Interviewer: The target is a bacterial HicB-like antitoxin domain-containing protein, with this sequence: MKKGLNKLSYTVVFAAAEEGGYTATVPALPGCISEGDTFEQAKKNIAEAIGLYLEVTKPKDRASGLADFVIAPVSVSA

The starting design is an antibody Fv: VH: EVQLVESGGGLVQPGGSLRLSCAASGFTISDYFIHWVRKAPGKGLEWVARIKVSSSWTRYADSVKGRFTISADTSKNTAYLQMNSLRAEDTAVYYCSRGPIVNVFTFEYWGQGTLVTVSS VL: DIQMTQSPSSLSASVGDRVTITCRASQDISWNLAWYQEKPGKAPKLLIYSAFILQSGVPSRFSGSRSGTDFTLTISSLQPEDFATYYCQQAFAYPLTFGQGTKVEIK

Predicted starting complex, target first:
């Protein structure tokens, strides 16, 4: 059994819901999604979901999501 | 063993009220989102409502908003659906469900369902 | 609202057949799709969540895949207990919505 050498970090996208609260998704972890009534609750909930997702999936399922994801600003003239 | 048991269904006239119960065992509901989903005779499945029990954070389908109230009593490990101003289209088997933490919008465990019939 | 369209609405198959059922979402839902099995008089049973993750206790002959907004449930070798109605469900946005179902019948 390998010992962990690094703390894992995942980028989380928080989207404000129309009726309040946030939906949290994890681009690198396909199908990992949660929600919370506040940003802090959504952050806590998605952290828990990430932990379990890593227990029930294999590394190969995660890597494919990372390769296809970019967040960048695009300037336009209006 | 995770179990959910619905009760409180029955025959009621239009405009009437019922309270459904969802008794949970094998887990603590305060840690979870609890959902109600219904299946009308000859029709598909319809999501009705959910609650994040620890914060009493609720959400409803438009078809029931203002008429139904989802709640929970953590001391009894039980969730409830108070249904008021019932209509014929509310006739269905009502299930409560709990989702996996990985994807809180899915329905991992289901009870056996309780039948609500709204008829004159 | 996100609409889920299943095809076919029904099919006939024999024990041992490979069966595929397709579900199309009306908009992008990423990998947020679940598959359920329903038998008469029973509550639905979760088979697959997050499009590809097999629920604990579900036989490995069941699998799920995604191509864009098209999702597929595959039963690699149909067994007698697999004759049932199957539903997909988008697990992305409220209201949470289900496909109309696919009935798998014995040929």
């Amino acid at each position: 059994m390998k010992k962990g050498l690094n703390k894992l970090s995942y980028t989380v996208v928080f989207a404000a819901a129309e009726e309040g609260g946030y939906t949290a998704t994890v681009p690198a972890l396909p199908g990992c999604i949660s929600e919370g009534d506040t940003f802090e609750q959504a952050k806590k909930n998605i952290a828990e979901a990430i932990g379990l997702y890593l227990e029930v999936t294999k590394p190969k399922d995660r890597a494919s999501g990372l390769a296809d994801f970019v967040i960048a600003p695009v300037s336009v003239s209006a | 063993e995770v179990q959910l048991v619905e009760s409180g269904g029955g025959l009621v006239q239009p405009g009437g009220s019922l309270r459904l119960s969802c008794a949970a065992s094998g887990f603590t509901i305060s840690d979870y989102f609890i959902h109600w989903v219904r299946k009308a005779p000859g029709k598909g499945l319809e999501w009705v409502a959910r609650i994040k029990v620890s914060s009493s954070w609720t959400r409803y389908a438009d078809s029931v908003k203002g008429r139904f109230t989802i709640s929970a009593d953590t001391s009894k490990n039980t969730a409830y659906l108070q249904m008021n101003s019932l209509r014929a289209e509310d006739t269905a088997v009502y299930y409560c469900s709990r989702g996996p933490i990985v994807n809180v919008f899915t329905f991992e465990y289901w009870g056996q369902g309780t039948l609500v019939t709204v008829s004159s | 609202d996100i609409q889920m369209t299943q095809s076919p609405s029904s099919l006939s198959a024999s024990v041992g057949d490979r069966v595929t059922i397709t579900c199309r979402a009306s908009q992008d839902i990423s990998w947020n799709l679940a598959w359920y099995q329903e038998k008469p008089g029973k509550a639905p049973k979760l088979l697959i969540y997050s499009a590809f993750i097999l629920q604990s206790g579900v036989p490995s002959r069941f699998s799920g895949s995604r191509s864009g907004t098209d999702f597929t449930l595959t039963i690699s070798s149909l067994q007698p207990e697999d004759f049932a109605t199957y539903y997909c469900q988008q697990a992305f946005a409220y209201p949470l919505t289900f496909g109309q179902g696919t009935k798998v019948e014995i040929k």

Designer: All the structures and outcomes discussed here are computed predictions, and none has been measured in an experiment.

Interviewer: With residues numbered sequentially along each chain, what does VL Y49F do in the framework?

Designer: This mutant is predicted to bind more weakly than the starting design, which remains the working design. VL Tyr49 only grazes target Val56, and phenylalanine, the same ring without the hydroxyl, has no lasting contact with the target. So small a difference in contacts doesn't clearly explain the decrease.

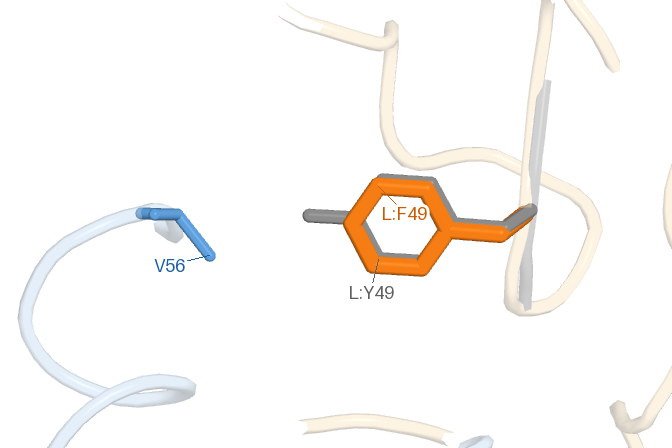
VL Y49F is shown with target Val56, with the old side chain in gray, the new one in orange and the target in blue. Dashes in these pictures mark polar contacts in a single prediction; the discussion ignores those that don't recur across predictions.

Interviewer: What about VL S50H, in CDR-L2?

Designer: Predicted affinity decreases sharply. VL Ser50 lies against target Gly31 and hydrogen-bonds to its backbone. The histidine cannot be placed reliably, so its contacts are unknown. A plausible reading is that an imidazole ring is too large for a position so close to the target's main chain.

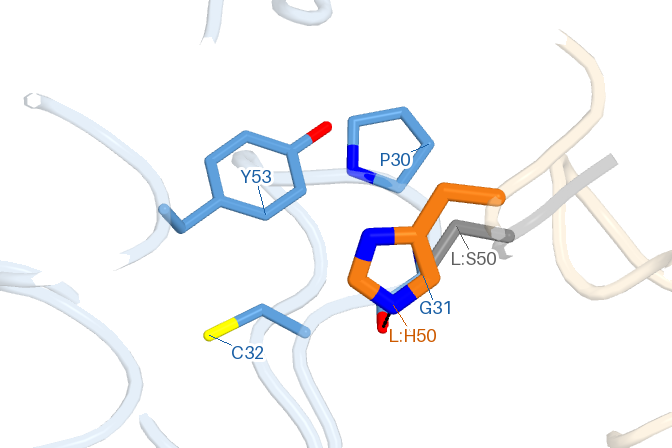
VL S50H is shown with target Pro30, Gly31, Cys32 and Tyr53.

Interviewer: How does VH F33D fare in CDR-H1?

Designer: It scores below the working design. VH Phe33 rests against target Glu35, and aspartate puts a negative charge beside that carboxylate, which probably repels it. VH Arg50 moves its salt bridge from target Glu35 to Glu19, and VH Trp57 loses contact with target Glu35 and Gly36. VH Lys52 forms a new salt bridge to target Glu35, but that apparently doesn't compensate.

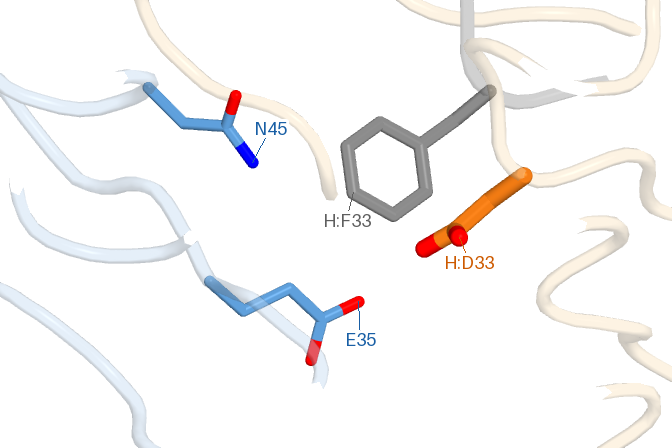
VH F33D is shown with target Glu35 and Asn45.

Interviewer: And VH S55T, in CDR-H2?

Designer: The mutant is predicted to bind more tightly, and it becomes the working design. Serine hardly reaches target Asp37, whereas threonine sits against it and forms a hydrogen bond. Both residues have a hydroxyl that can donate to a carboxylate. Threonine's extra methyl group may help orient that hydroxyl while adding some contact surface.

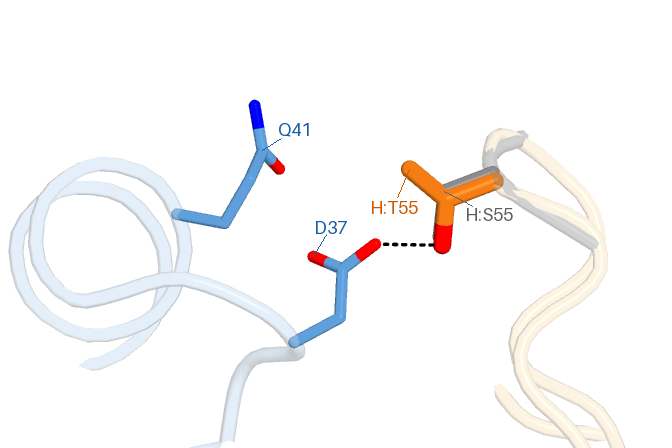
VH S55T is shown with target Asp37 and Gln41.

Interviewer: What happens with VH F33A?

Designer: It scores far below the working design. Alanine keeps only a trace of the ring's contact with target Glu35. Once again VH Arg50 loses its salt bridge to that glutamate, and VH Trp57 comes away from target Glu35 and Gly36. New contacts, including a hydrogen bond from VH Ser54 to target Asp37, don't make up for this. Since alanine is uncharged, repulsion is unlikely to be the whole explanation for the aspartate mutant. The phenyl ring seems to hold its neighbors in place around target Glu35.

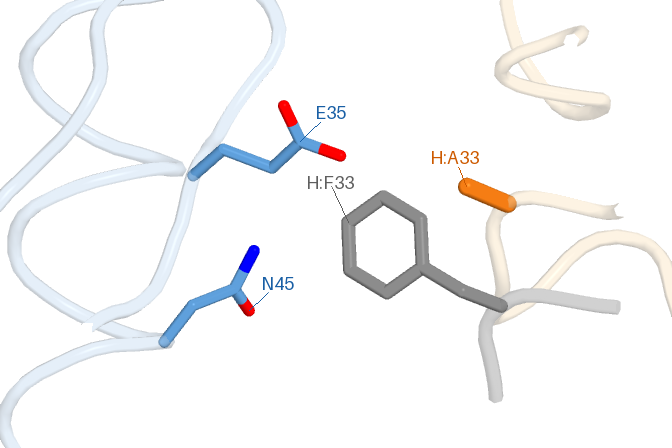
VH F33A is shown with target Glu35 and Asn45.

Interviewer: How does VL S50T compare?

Designer: There is a large decrease in predicted affinity. Threonine still touches target Gly31, but the hydrogen bond to its backbone is gone. Nearby, VL Phe52 loses target Thr57, and VL Ile53 loses target Tyr53 and Thr57. The added methyl group probably displaces CDR-L2, so the same substitution that helps at VH position 55 is costly here.

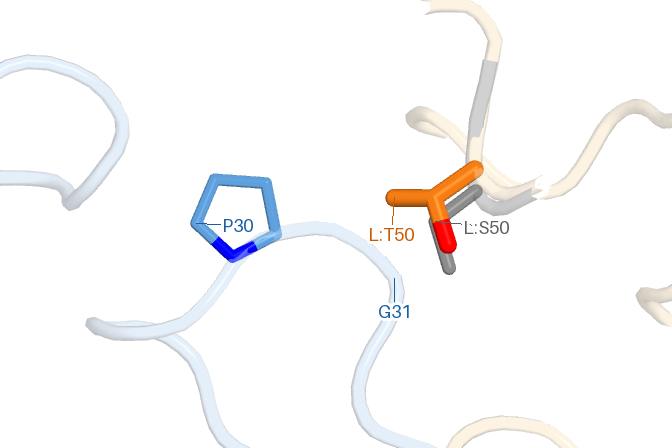
VL S50T is shown with target Pro30 and Gly31.

Interviewer: In CDR-H3, what does VH V102A do?

Designer: Predicted affinity is essentially unchanged, and the working design keeps valine. Both residues make a backbone-to-backbone hydrogen bond with target Ile33, and both touch Leu52 and Tyr53 on a target helix. A main-chain bond needs no particular side chain, which may be why trimming this one is tolerated.

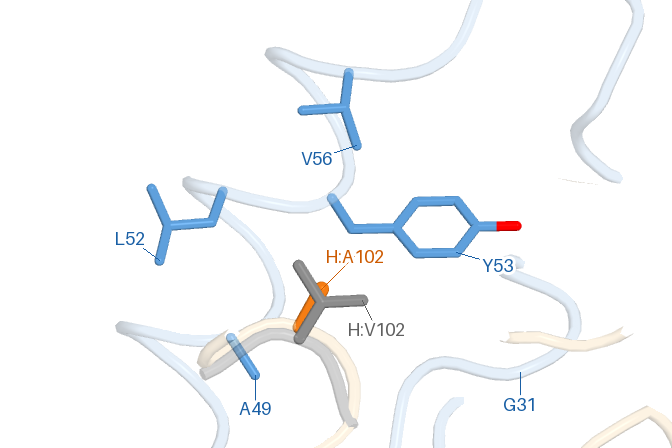
VH V102A is shown with target Gly31, Ala49, Leu52, Tyr53 and Val56.

Interviewer: What about VH S56D, in CDR-H2?

Designer: It scores about level with the working design, so serine stays. Neither residue has a persistent contact with the target. The added charge is presumably too far from the target's acidic side chains to matter much.

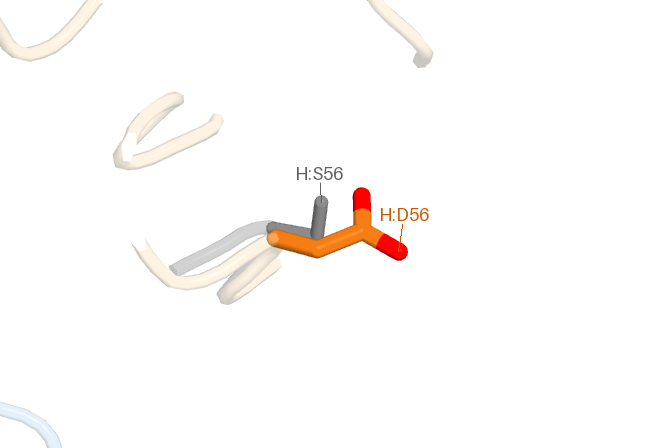
VH S56D is shown with no target residue close enough to be drawn.

Interviewer: And its neighbor, with VH W57Y?

Designer: That mutant is predicted to bind much more weakly. The broad indole of VH Trp57 lies across target Gly21, Glu35, Gly36 and Asp37, where the glycines leave the backbone accessible to a flat ring. Tyrosine gives up that whole patch and touches target Glu19 instead, while VH Ile101 loses target Leu52. Being aromatic doesn't seem to be enough here; the size and shape of the ring probably matter.

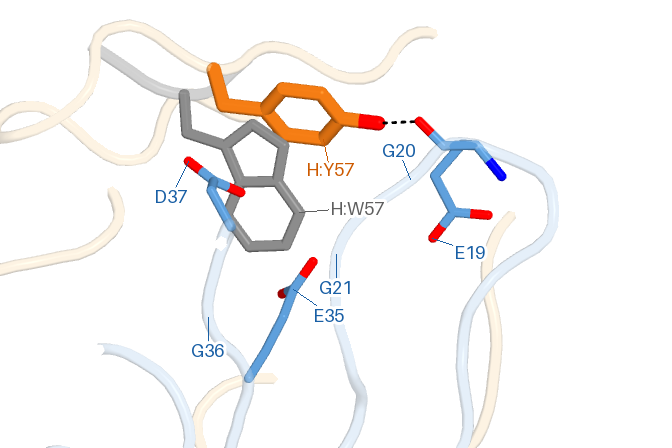
VH W57Y is shown with target Glu19, Gly20, Gly21, Glu35, Gly36 and Asp37.

Interviewer: In the same loop, what does VH K52Q do?

Designer: Predicted affinity increases, and the substitution joins VH S55T in the working design. Lysine only brushes target Asn45, and glutamine makes similarly faint contacts with target Gly36, Gln41 and Asn45. VH Thr55 also stops resting against target Asp37, so the contacts don't explain the gain. Perhaps a neutral amide is easier to accommodate than a charge with no salt bridge to the target.

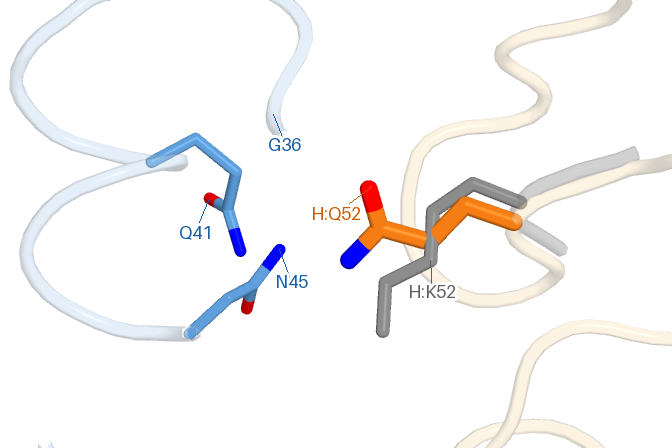
VH K52Q is shown with target Gly36, Gln41 and Asn45.

Interviewer: How does VH P100L fare in CDR-H3?

Designer: It scores above the working design and is carried forward, giving VH K52Q/S55T/P100L. Neither proline nor leucine is in steady contact with the target. Elsewhere, VH Ile101 loses target Ala49 and VL Asn32 loses target Ile33, so again the contacts don't account for the result. Proline restricts the backbone, and replacing it might let the loop settle more comfortably.

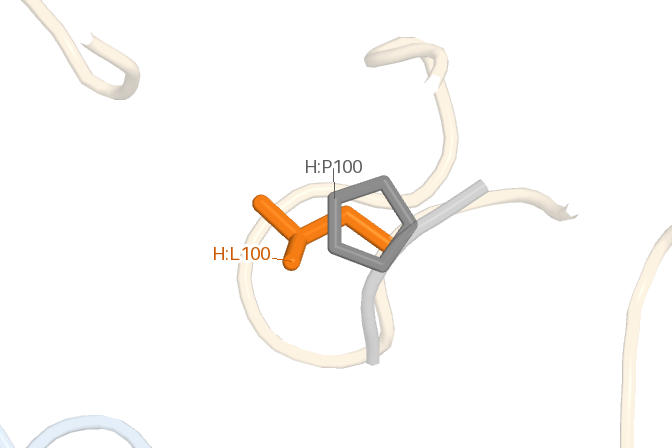
VH P100L is shown with no target residue close enough to be drawn.

Interviewer: What happens with VH W57A?

Designer: Predicted affinity decreases. Alanine keeps contact with target Asp37 but no longer covers Gly21, Glu35 or Gly36. There is some rearrangement: VH Arg59 hydrogen-bonds to the backbone of target Gly20, VH Ile101 regains target Ala49, and VH Val104 reaches target Glu35. Those gains may soften the loss, but both substitutions at this position point to the value of the indole.

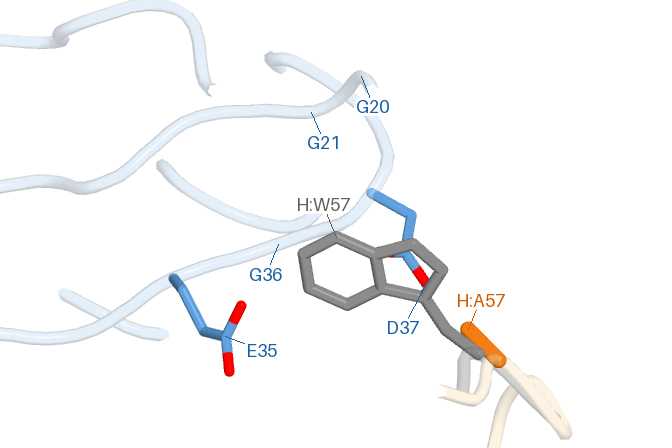
VH W57A is shown with target Gly20, Gly21, Glu35, Gly36 and Asp37.

Interviewer: And VH V102L?

Designer: It is predicted to bind about as tightly as the working design, and it isn't adopted. Leucine preserves the main-chain hydrogen bond to target Ile33 and the contact with Tyr53, though not the one with Leu52. With alanine also tolerated, the backbone pairing appears more important here than the exact size of the nonpolar side chain.

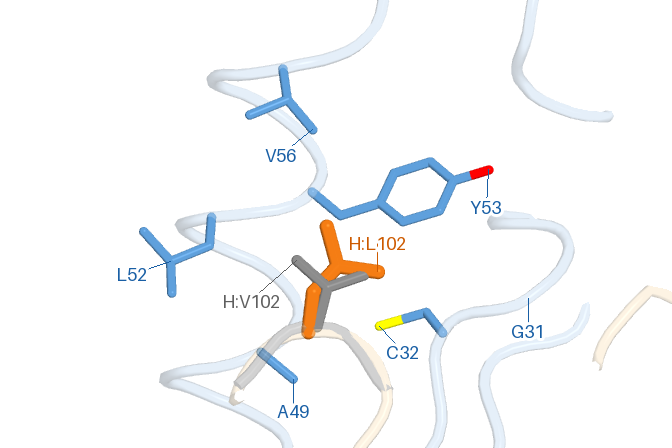
VH V102L is shown with target Gly31, Cys32, Ala49, Leu52, Tyr53 and Val56.

Interviewer: Beside it in CDR-H3, what does VH N103R do?

Designer: The mutant scores far below the working design. VH Asn103 hydrogen-bonds to the backbone of target Gly31 and lies against Ile33, whereas arginine finds no stable partner on the target. VH Val104 also loses its main-chain bond to target Ile33, VH Ile101 loses target Leu52, and VH Thr55 loses its contact with target Gln41. Some new packing appears, such as VH Val102 against target Ala49, without offsetting the losses. The short amide probably fits a space where a long, charged side chain disturbs the loop.

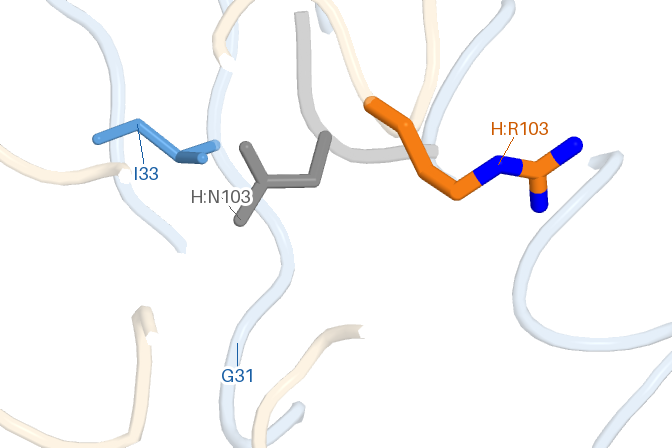
VH N103R is shown with target Gly31 and Ile33.

Interviewer: How does VL S50F compare?

Designer: Predicted affinity decreases steeply. Phenylalanine contacts target Gly31 and Tyr53, but its side chain cannot make serine's hydrogen bond. Meanwhile VL Ile53 loses target Tyr53, VH Asn103 loses target Ile33, and VH Phe105 loses target Thr23. Histidine, threonine and phenylalanine differ in chemistry but are all larger than serine, which suggests a tight site that suits a small hydrogen-bonding residue.

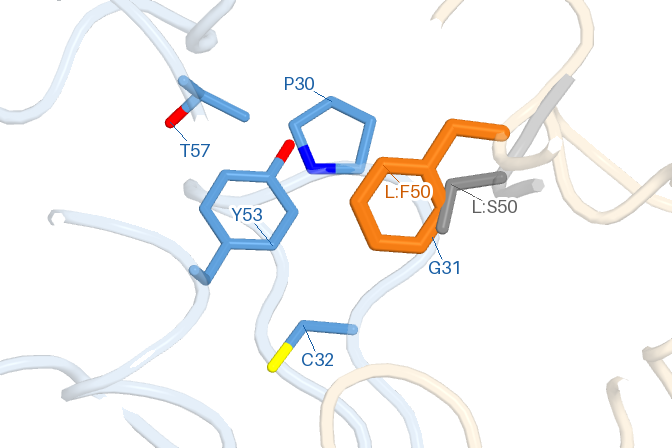
VL S50F is shown with target Pro30, Gly31, Cys32, Tyr53 and Thr57.

Interviewer: What about VL F92L, in CDR-L3?

Designer: Predicted affinity holds roughly steady, and phenylalanine stays. Either side chain only skims target Ile33, so this looks like a peripheral position that accepts one hydrophobic residue for another. VH Ile101 regains target Ala49, with no evident benefit.

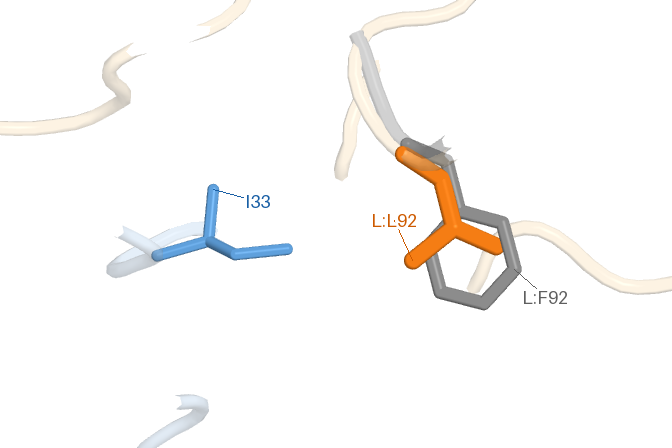
VL F92L is shown with target Ile33.

Interviewer: Which design comes out best overall?

Designer: The one carrying VH K52Q/S55T/P100L, with VL unchanged. It is predicted to bind much more tightly than the starting design, and its interface is modelled with confidence. Its sequence is: VH: EVQLVESGGGLVQPGGSLRLSCAASGFTISDYFIHWVRKAPGKGLEWVARIQVSTSWTRYADSVKGRFTISADTSKNTAYLQMNSLRAEDTAVYYCSRGLIVNVFTFEYWGQGTLVTVSS VL: DIQMTQSPSSLSASVGDRVTITCRASQDISWNLAWYQEKPGKAPKLLIYSAFILQSGVPSRFSGSRSGTDFTLTISSLQPEDFATYYCQQAFAYPLTFGQGTKVEIK

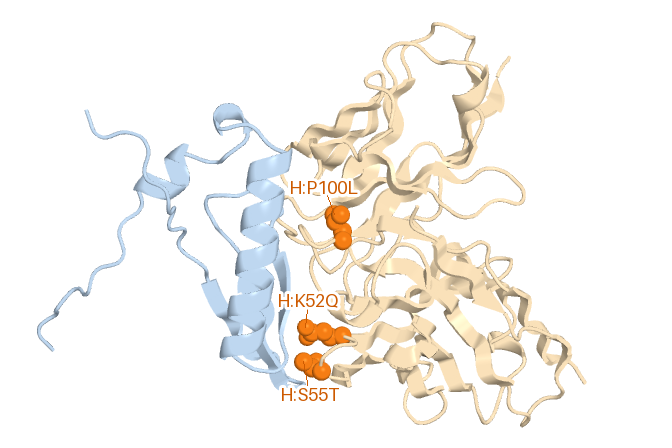
The whole final complex is shown with the target in pale blue, the binder in pale orange and the side chains of VH K52Q/S55T/P100L as orange spheres.

Interviewer: So what does this target want from a binder?

Designer: The predictions favor close pairing with its backbone. VH residues 102 and 104 make main-chain hydrogen bonds to target Ile33, while the short polar side chains of VH Asn103 and VL Ser50 bond to the backbone of target Gly31. Around them, nonpolar residues such as VH Ile101, VH Val102 and VL Ile53 cover the target helix bearing Leu52 and Tyr53, with some freedom of size at VH position 102.

They also favor aromatic rings and paired positive charges on the acidic patch. Target Glu35 is surrounded by VH Phe33, Trp57 and Phe105 and by VL Tyr94, and it forms a salt bridge with VH Arg50. VH Arg59 and Lys65 pair with target Glu19. Of these binder residues, only VH Phe33 and Trp57 are probed by substitution, and both are preferred to their replacements.

The predicted gains lie at the margins: glutamine at VH position 52, threonine at 55 and leucine at 100. Their basis is less certain, and even VH Thr55 ends up against target Gln41 rather than Asp37. The changes to avoid, on these predictions, are enlarging VL Ser50, putting arginine in place of VH Asn103, shrinking or removing the rings of VH Phe33 and Trp57, dropping the hydroxyl of VL Tyr49, and placing a negative charge beside target Glu35.